The starting design was a 125-residue nanobody directed at the chaperone NapD from Azospirillaceae, possibly a single domain of that protein. Every structure and binding effect described here was computed, not measured.

Target sequence: MTAPPTRPDTAAGELHIASLLVQVRPDREAAVRTALAAMPGTEIALQERAKMVVTLEGPDEGWIAGRMSDIQHLDGVLAALLVFHHAGPAEAGAI

Starting nanobody: QVQLVESGGGSVQAGGSLRLSCAASGSTFRIYQMGWFRQAPGKEREGVAALLRGGGSTYYANSVKGRFTVSLDNAKNTVYLQMNSLKPEDTALYYCAAARYVLSLEPEESDYNYWGQGTQVTVSA

Numbering runs sequentially along each chain, without an antibody scheme. In CDR1, R30 formed a salt bridge with target E43, while Y32 lay against target I17 and T55 and hydrogen-bonded to target E57. In CDR2, L52 met target H86 and R53 met target I17. CDR3 covered several strands, with R100 on target A45, Y101 on target A45, L46 and V53, and V102 and L105 on target F84. The V102 backbone also hydrogen-bonded to target S19. Binder M34, L72 and N74 met the target's C-terminal tail at A94 and I95.

## Round 1: T28W

T28W was likely a wash for predicted binding. The CDR1 threonine had only grazed target I95, whereas tryptophan rested against it. The extra contact brought no evident benefit, and the starting design remained the best design so far.

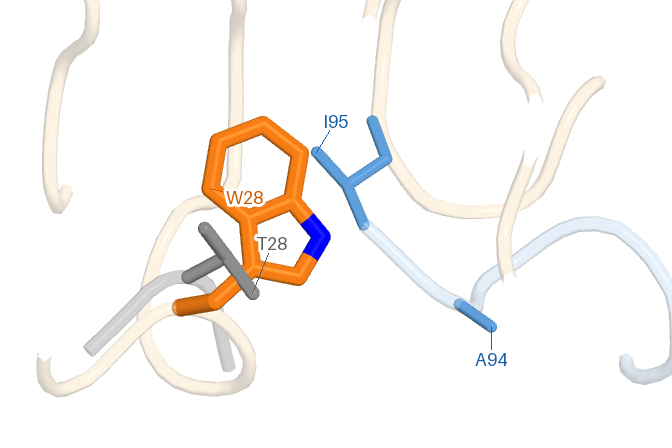
T28W near target A94 and I95, with the old side chain in gray, the new one in orange and target residues in blue. In every panel, a dashed line is a polar contact in that particular model; the description keeps to bonds found in a majority of the models.

## Round 2: L105A

One would expect the L105A variant to bind about as tightly as the best design so far. Shortening this CDR3 leucine left only a faint touch on target F84, suggesting that its hydrophobic contact had contributed little. The swap was not kept.

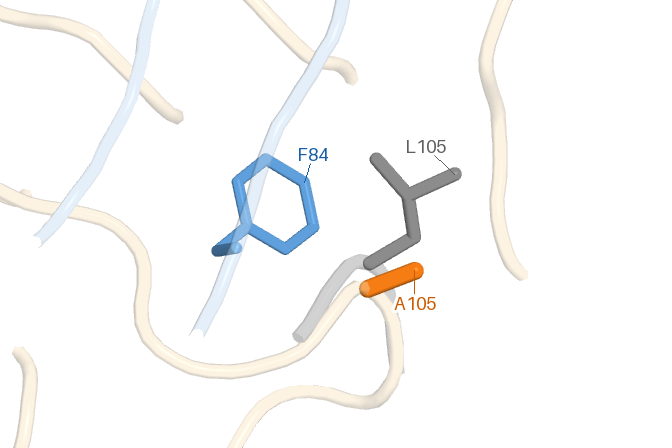
L105A beside target F84.

## Round 3: S104T

S104T gave an equally effective binder in the prediction and was set aside. The CDR3 serine had just brushed target F84, and threonine, despite its added methyl group, found no lasting contact.

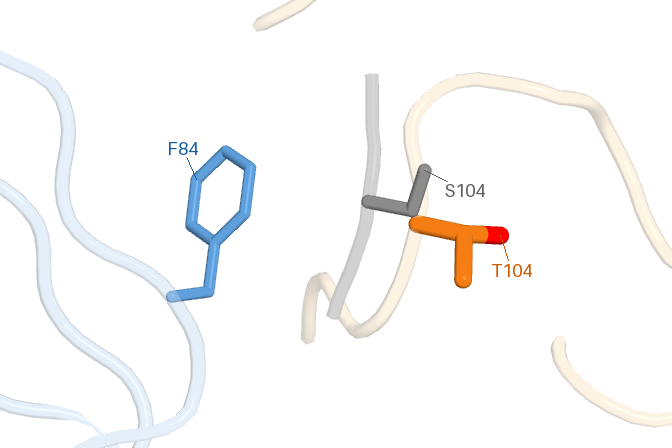
S104T beside target F84.

## Round 4: Y101F

With Y101F, computed binding was on par with the best design so far. Both rings lay against target A45, L46 and V53, so this nonpolar patch seemed not to need the tyrosine hydroxyl. The design kept Y101.

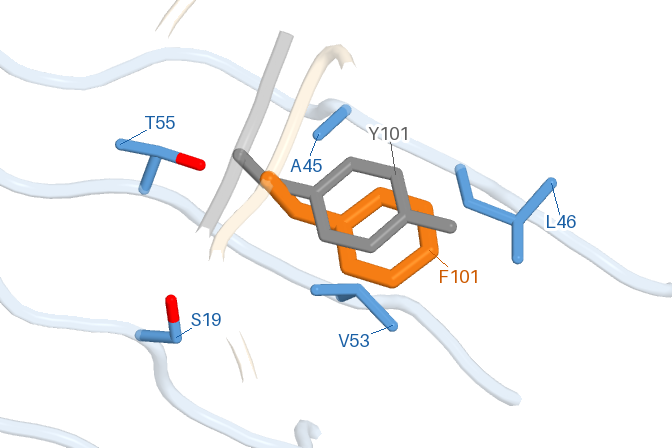
Y101F with target S19, A45, L46, V53 and T55.

## Round 5: G54H

Once G54H was made, the nanobody was predicted to grip the target more tightly. The CDR2 glycine had scarcely reached target A92. Histidine settled against target L15, I17 and A92, hydrogen-bonded to the backbone of target P89, and used its own backbone to bond to target H86. A flat ring with polar nitrogens plausibly suited a site where nonpolar side chains adjoined exposed backbone. This became the best design so far.

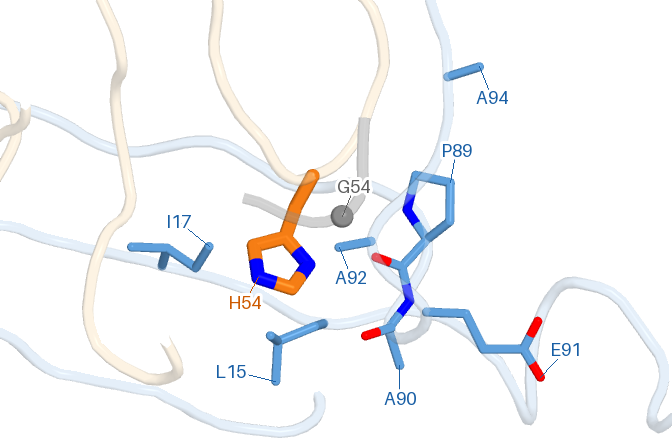
G54H among target L15, I17, P89, A90, E91, A92 and A94.

## Round 6: Y101D

Set against the best design so far, Y101D was far inferior in predicted binding and was discarded. Tyrosine had covered target A45, L46 and V53, but the aspartate variant could not be placed reliably. A short, charged side chain would cover little of that patch and would be costly to strip of water.

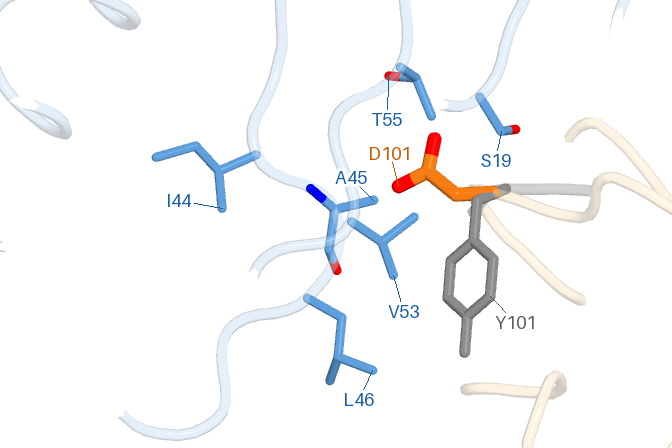
The Y101D variant laid onto the earlier design's pose, with target S19, I44, A45, L46, V53 and T55.

## Round 7: Y32R

Y32R likely made no real difference to computed binding. Tyrosine had lain against target I17 and E57 and hydrogen-bonded to the latter. Arginine instead formed salt bridges with target E43 and E57 and leaned on target T55. Meanwhile, binder H54 lost its contacts with target H86 and A92, and binder L105 left target F84. These losses may have offset the charge pairing, and Y32 stayed.

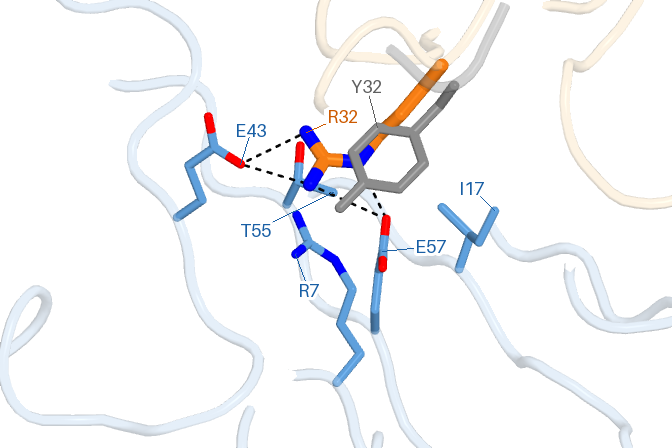
Y32R with target R7, I17, E43, T55 and E57.

## Round 8: L52I/V102E

The L52I/V102E variant would be expected to bind far more weakly than the best design so far, and it was dropped. Binder L52 had rested on target F84 and H86, while binder V102 touched target F84 and bonded through its backbone to target S19. The variant had no dependable pose. A charge beside a phenyl ring was the chemical suspect, but this round could not separate the swaps.

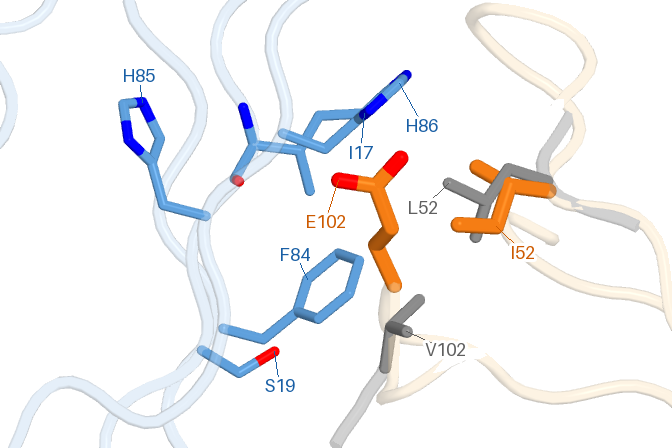
The L52I/V102E variant laid onto the earlier design's pose, with target I17, S19, F84, H85 and H86.

## Round 9: H54F

H54F made a weaker binder in the model, so histidine stayed. Phenylalanine still met target L15 and I17 and traded target A92 for A90, but the hydrogen bonds to target H86 and P89 disappeared. Histidine's advantage therefore seemed to involve polar bonding as well as filling space.

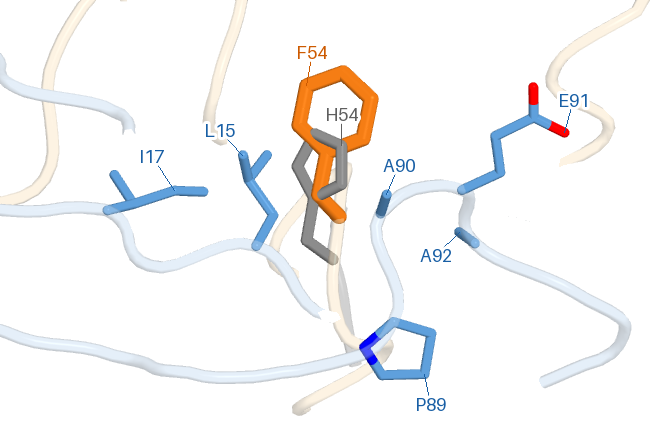
H54F among target L15, I17, P89, A90, E91 and A92.

## Round 10: L51M

For L51M, predicted binding fell below that of the best design so far. The CDR2 leucine had sat against target I95, which methionine hardly reached. A branched, less flexible side chain may have held the target's tail better, and L51 was retained.

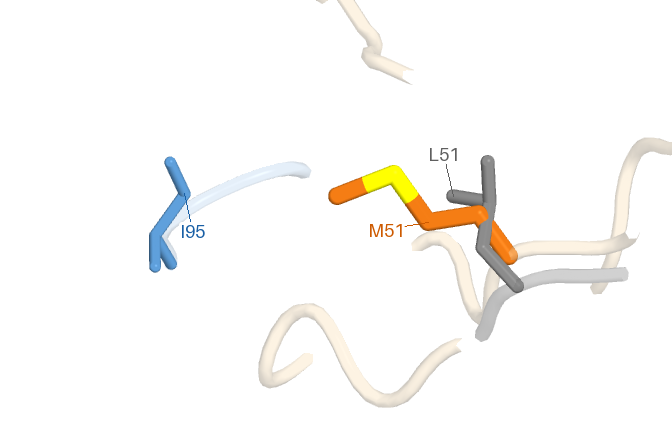
L51M beside target I95.

## Round 11: Y32N

With Y32N in place, the nanobody was predicted to hold the target far more loosely, and the swap was rejected. No trustworthy pose emerged. Tyrosine had spanned target I17 and E57, and arginine had also reached target E57. Asparagine can donate hydrogen bonds too, but it was probably too short to stand in for either.

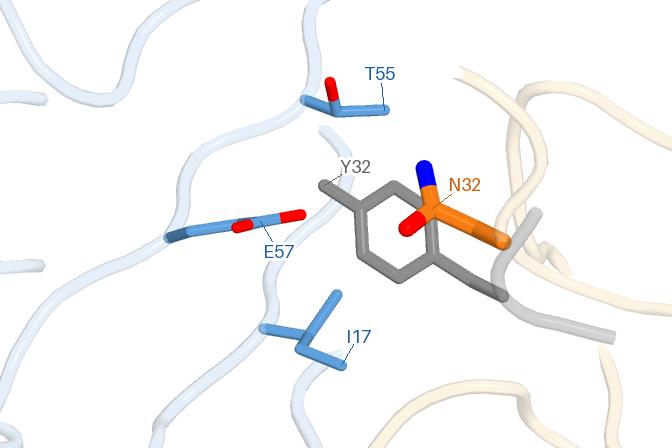
Y32N with target I17, T55 and E57.

## Round 12: L105P

The computed binding of L105P was indistinguishable from that of the best design so far. Proline gave up leucine's contact with target F84 and made no stable replacement. As with alanine, the loss seemed to matter little, but with no gain the design kept L105.

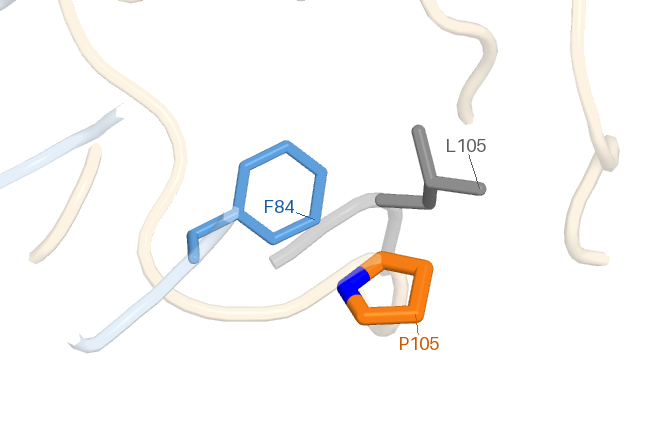
L105P beside target F84.

## Round 13: S57N

S57N was likely neutral for predicted binding and was not adopted. Serine and asparagine both only skimmed target H86, so exchanging small polar groups at this edge of CDR2 changed little.

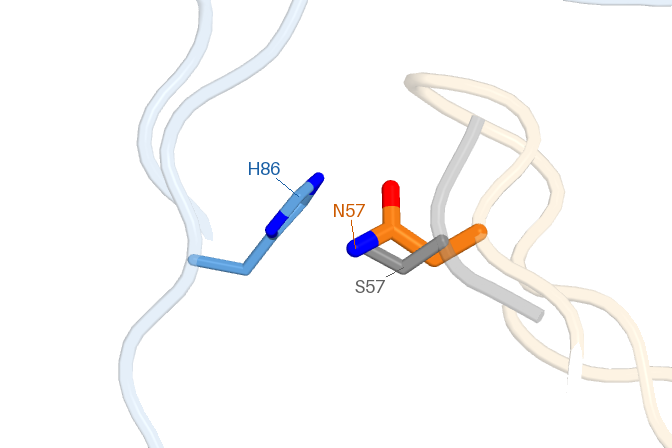
S57N beside target H86.

## Round 14: S104K

One would expect S104K to bind just as tightly as the best design so far. Lysine found no steady partner in place of serine's slight touch on target F84, and neighboring L105 also lost contact with that ring. The position appeared peripheral enough to tolerate a charge, and serine stayed.

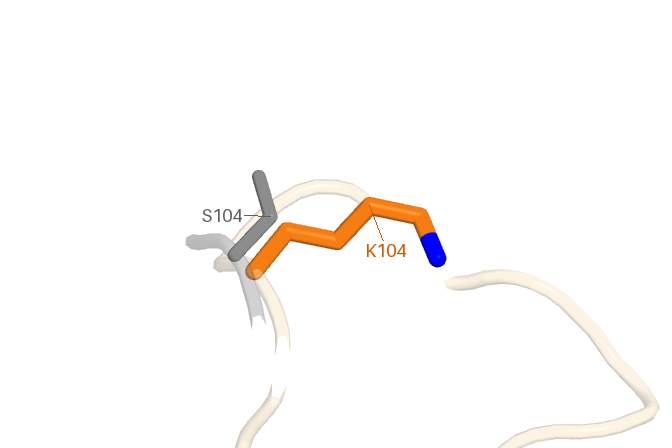
S104K, with no target residue close enough to be drawn.

## Round 15: L52I

L52I on its own gave a stronger predicted binder and became the best design so far. Leucine had touched target F84 and H86, whereas isoleucine kept only F84. Elsewhere, the backbone of binder G56 gained a hydrogen bond to target H86, binder L103 reached target V53, and binder L105 left target F84. Branching closer to the backbone may have helped the loops seat differently. The result also pointed to V102E as the damaging swap in round 8.

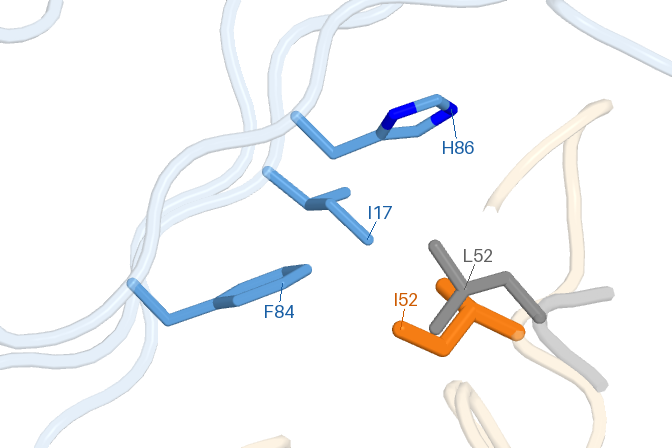
L52I with target I17, F84 and H86.

## Round 16: Y101F

Tried again, now alongside I52 and H54, Y101F had stronger computed binding than the best design so far and was carried forward. The ring still covered target A45, L46 and V53, and binder N113 gained a hydrogen bond to the backbone of target A45. The ring's own contacts did not explain the difference from round 4. Its value apparently depended on the surrounding design.

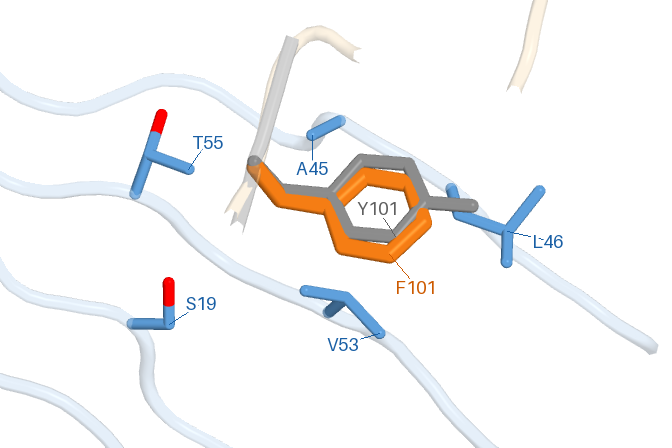
Y101F with target S19, A45, L46, V53 and T55.

## Round 17: G56P

Once G56P was made, the predicted grip on the target loosened, so glycine stayed. Glycine had lightly touched target H86 in this comparison, and proline made no sustained contact. Binder I52 gained contact with target H86, but binder R30 lost its contact and salt bridge with target E57. Proline restricts the backbone and lacks an amide hydrogen, either of which could have disturbed this turn.

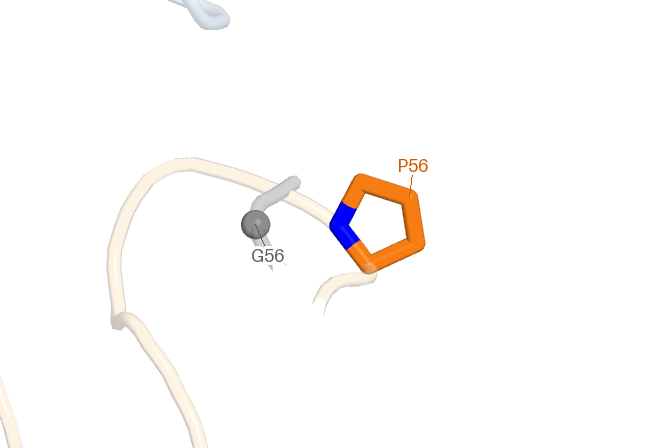
G56P, with the old binder laid onto the new pose and no target residue close enough to be drawn.

## Round 18: R53L

Compared with the best design so far, R53L came out level in predicted binding and was not kept. Arginine had by now only grazed target H86 and A92, while leucine nestled against target G93 and I95. Binder T28 and M34 also gained contact with target I95, and binder H54 exchanged target L15 for A90. As in round 1, more contact with the tail was not sufficient.

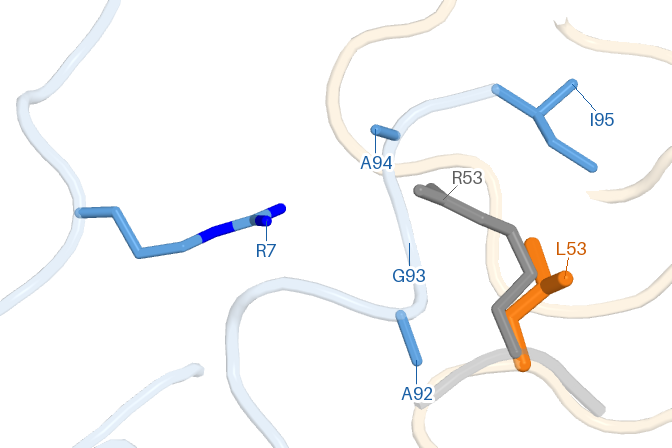
R53L with target R7, A92, G93, A94 and I95.

## Round 19: F29R/R53L

F29R/R53L was likely an improvement in computed binding, and both swaps were kept. Binder F29 had made a backbone hydrogen bond to target R7, whereas R29 formed a salt bridge with target E57. Binder L53 again left the fringe of target H86 and A92 for I95, which binder I31 and M34 also met. Binder H54 gained target A90, and binder N113 lost its bond to target A45. Since R53L alone had been neutral, the new charge pair was a plausible source of the gain, though F29R was never tried without L53.

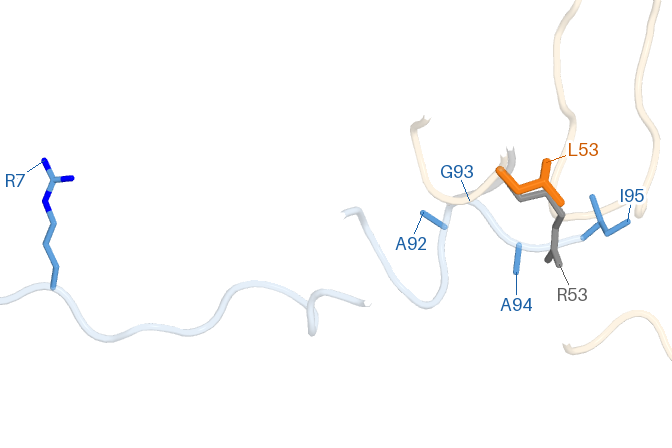
R53L in this variant, with target R7, A92, G93, A94 and I95.

## What the predictions favored

The best design overall carried F29R/L52I/R53L/G54H/Y101F. Its predicted binding was far better than that of the start, and its interface was modelled with moderate confidence.

Final nanobody: QVQLVESGGGSVQAGGSLRLSCAASGSTRRIYQMGWFRQAPGKEREGVAALILHGGSTYYANSVKGRFTVSLDNAKNTVYLQMNSLKPEDTALYYCAAARFVLSLEPEESDYNYWGQGTQVTVSA

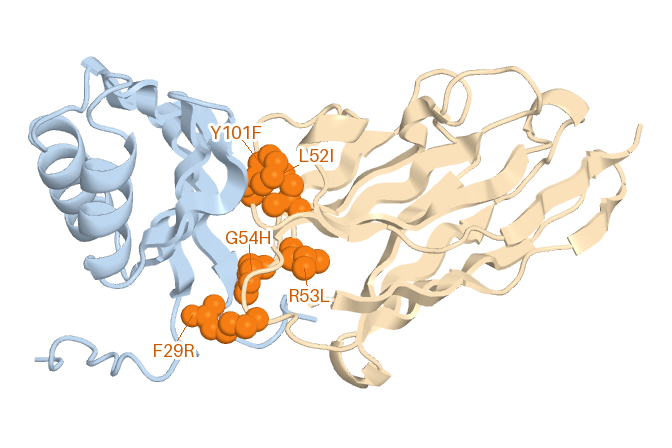
The whole final complex, with the target in pale blue, the binder in pale orange and side chains that differ from the start as orange spheres.

The predictions favored nonpolar side chains over the target's hydrophobic strand surfaces. That meant an aromatic ring at binder 101, ultimately phenylalanine, over target A45, L46 and V53, with binder L103 also on target V53, and binder I52 and V102 against target F84. At binder 54 they favored histidine, which could cover target L15 and I17 while hydrogen-bonding to target H86 and the backbone near target P89.

The target's acidic E43 and E57 were matched by binder arginines at 29, 30 and 100, with a long hydrogen-bond donor, tyrosine or arginine, suiting binder 32. Target I95 drew nonpolar neighbors such as binder I31, M34 and L53, although adding contact there did not by itself improve predicted binding. Binder 28, 57, 104 and 105 were indifferent to the swaps tried.

The changes to avoid, on these predictions, were an acidic side chain at binder 101 and probably 102, a short one such as asparagine at 32, a purely nonpolar ring at 54, methionine at 51 and proline at 56.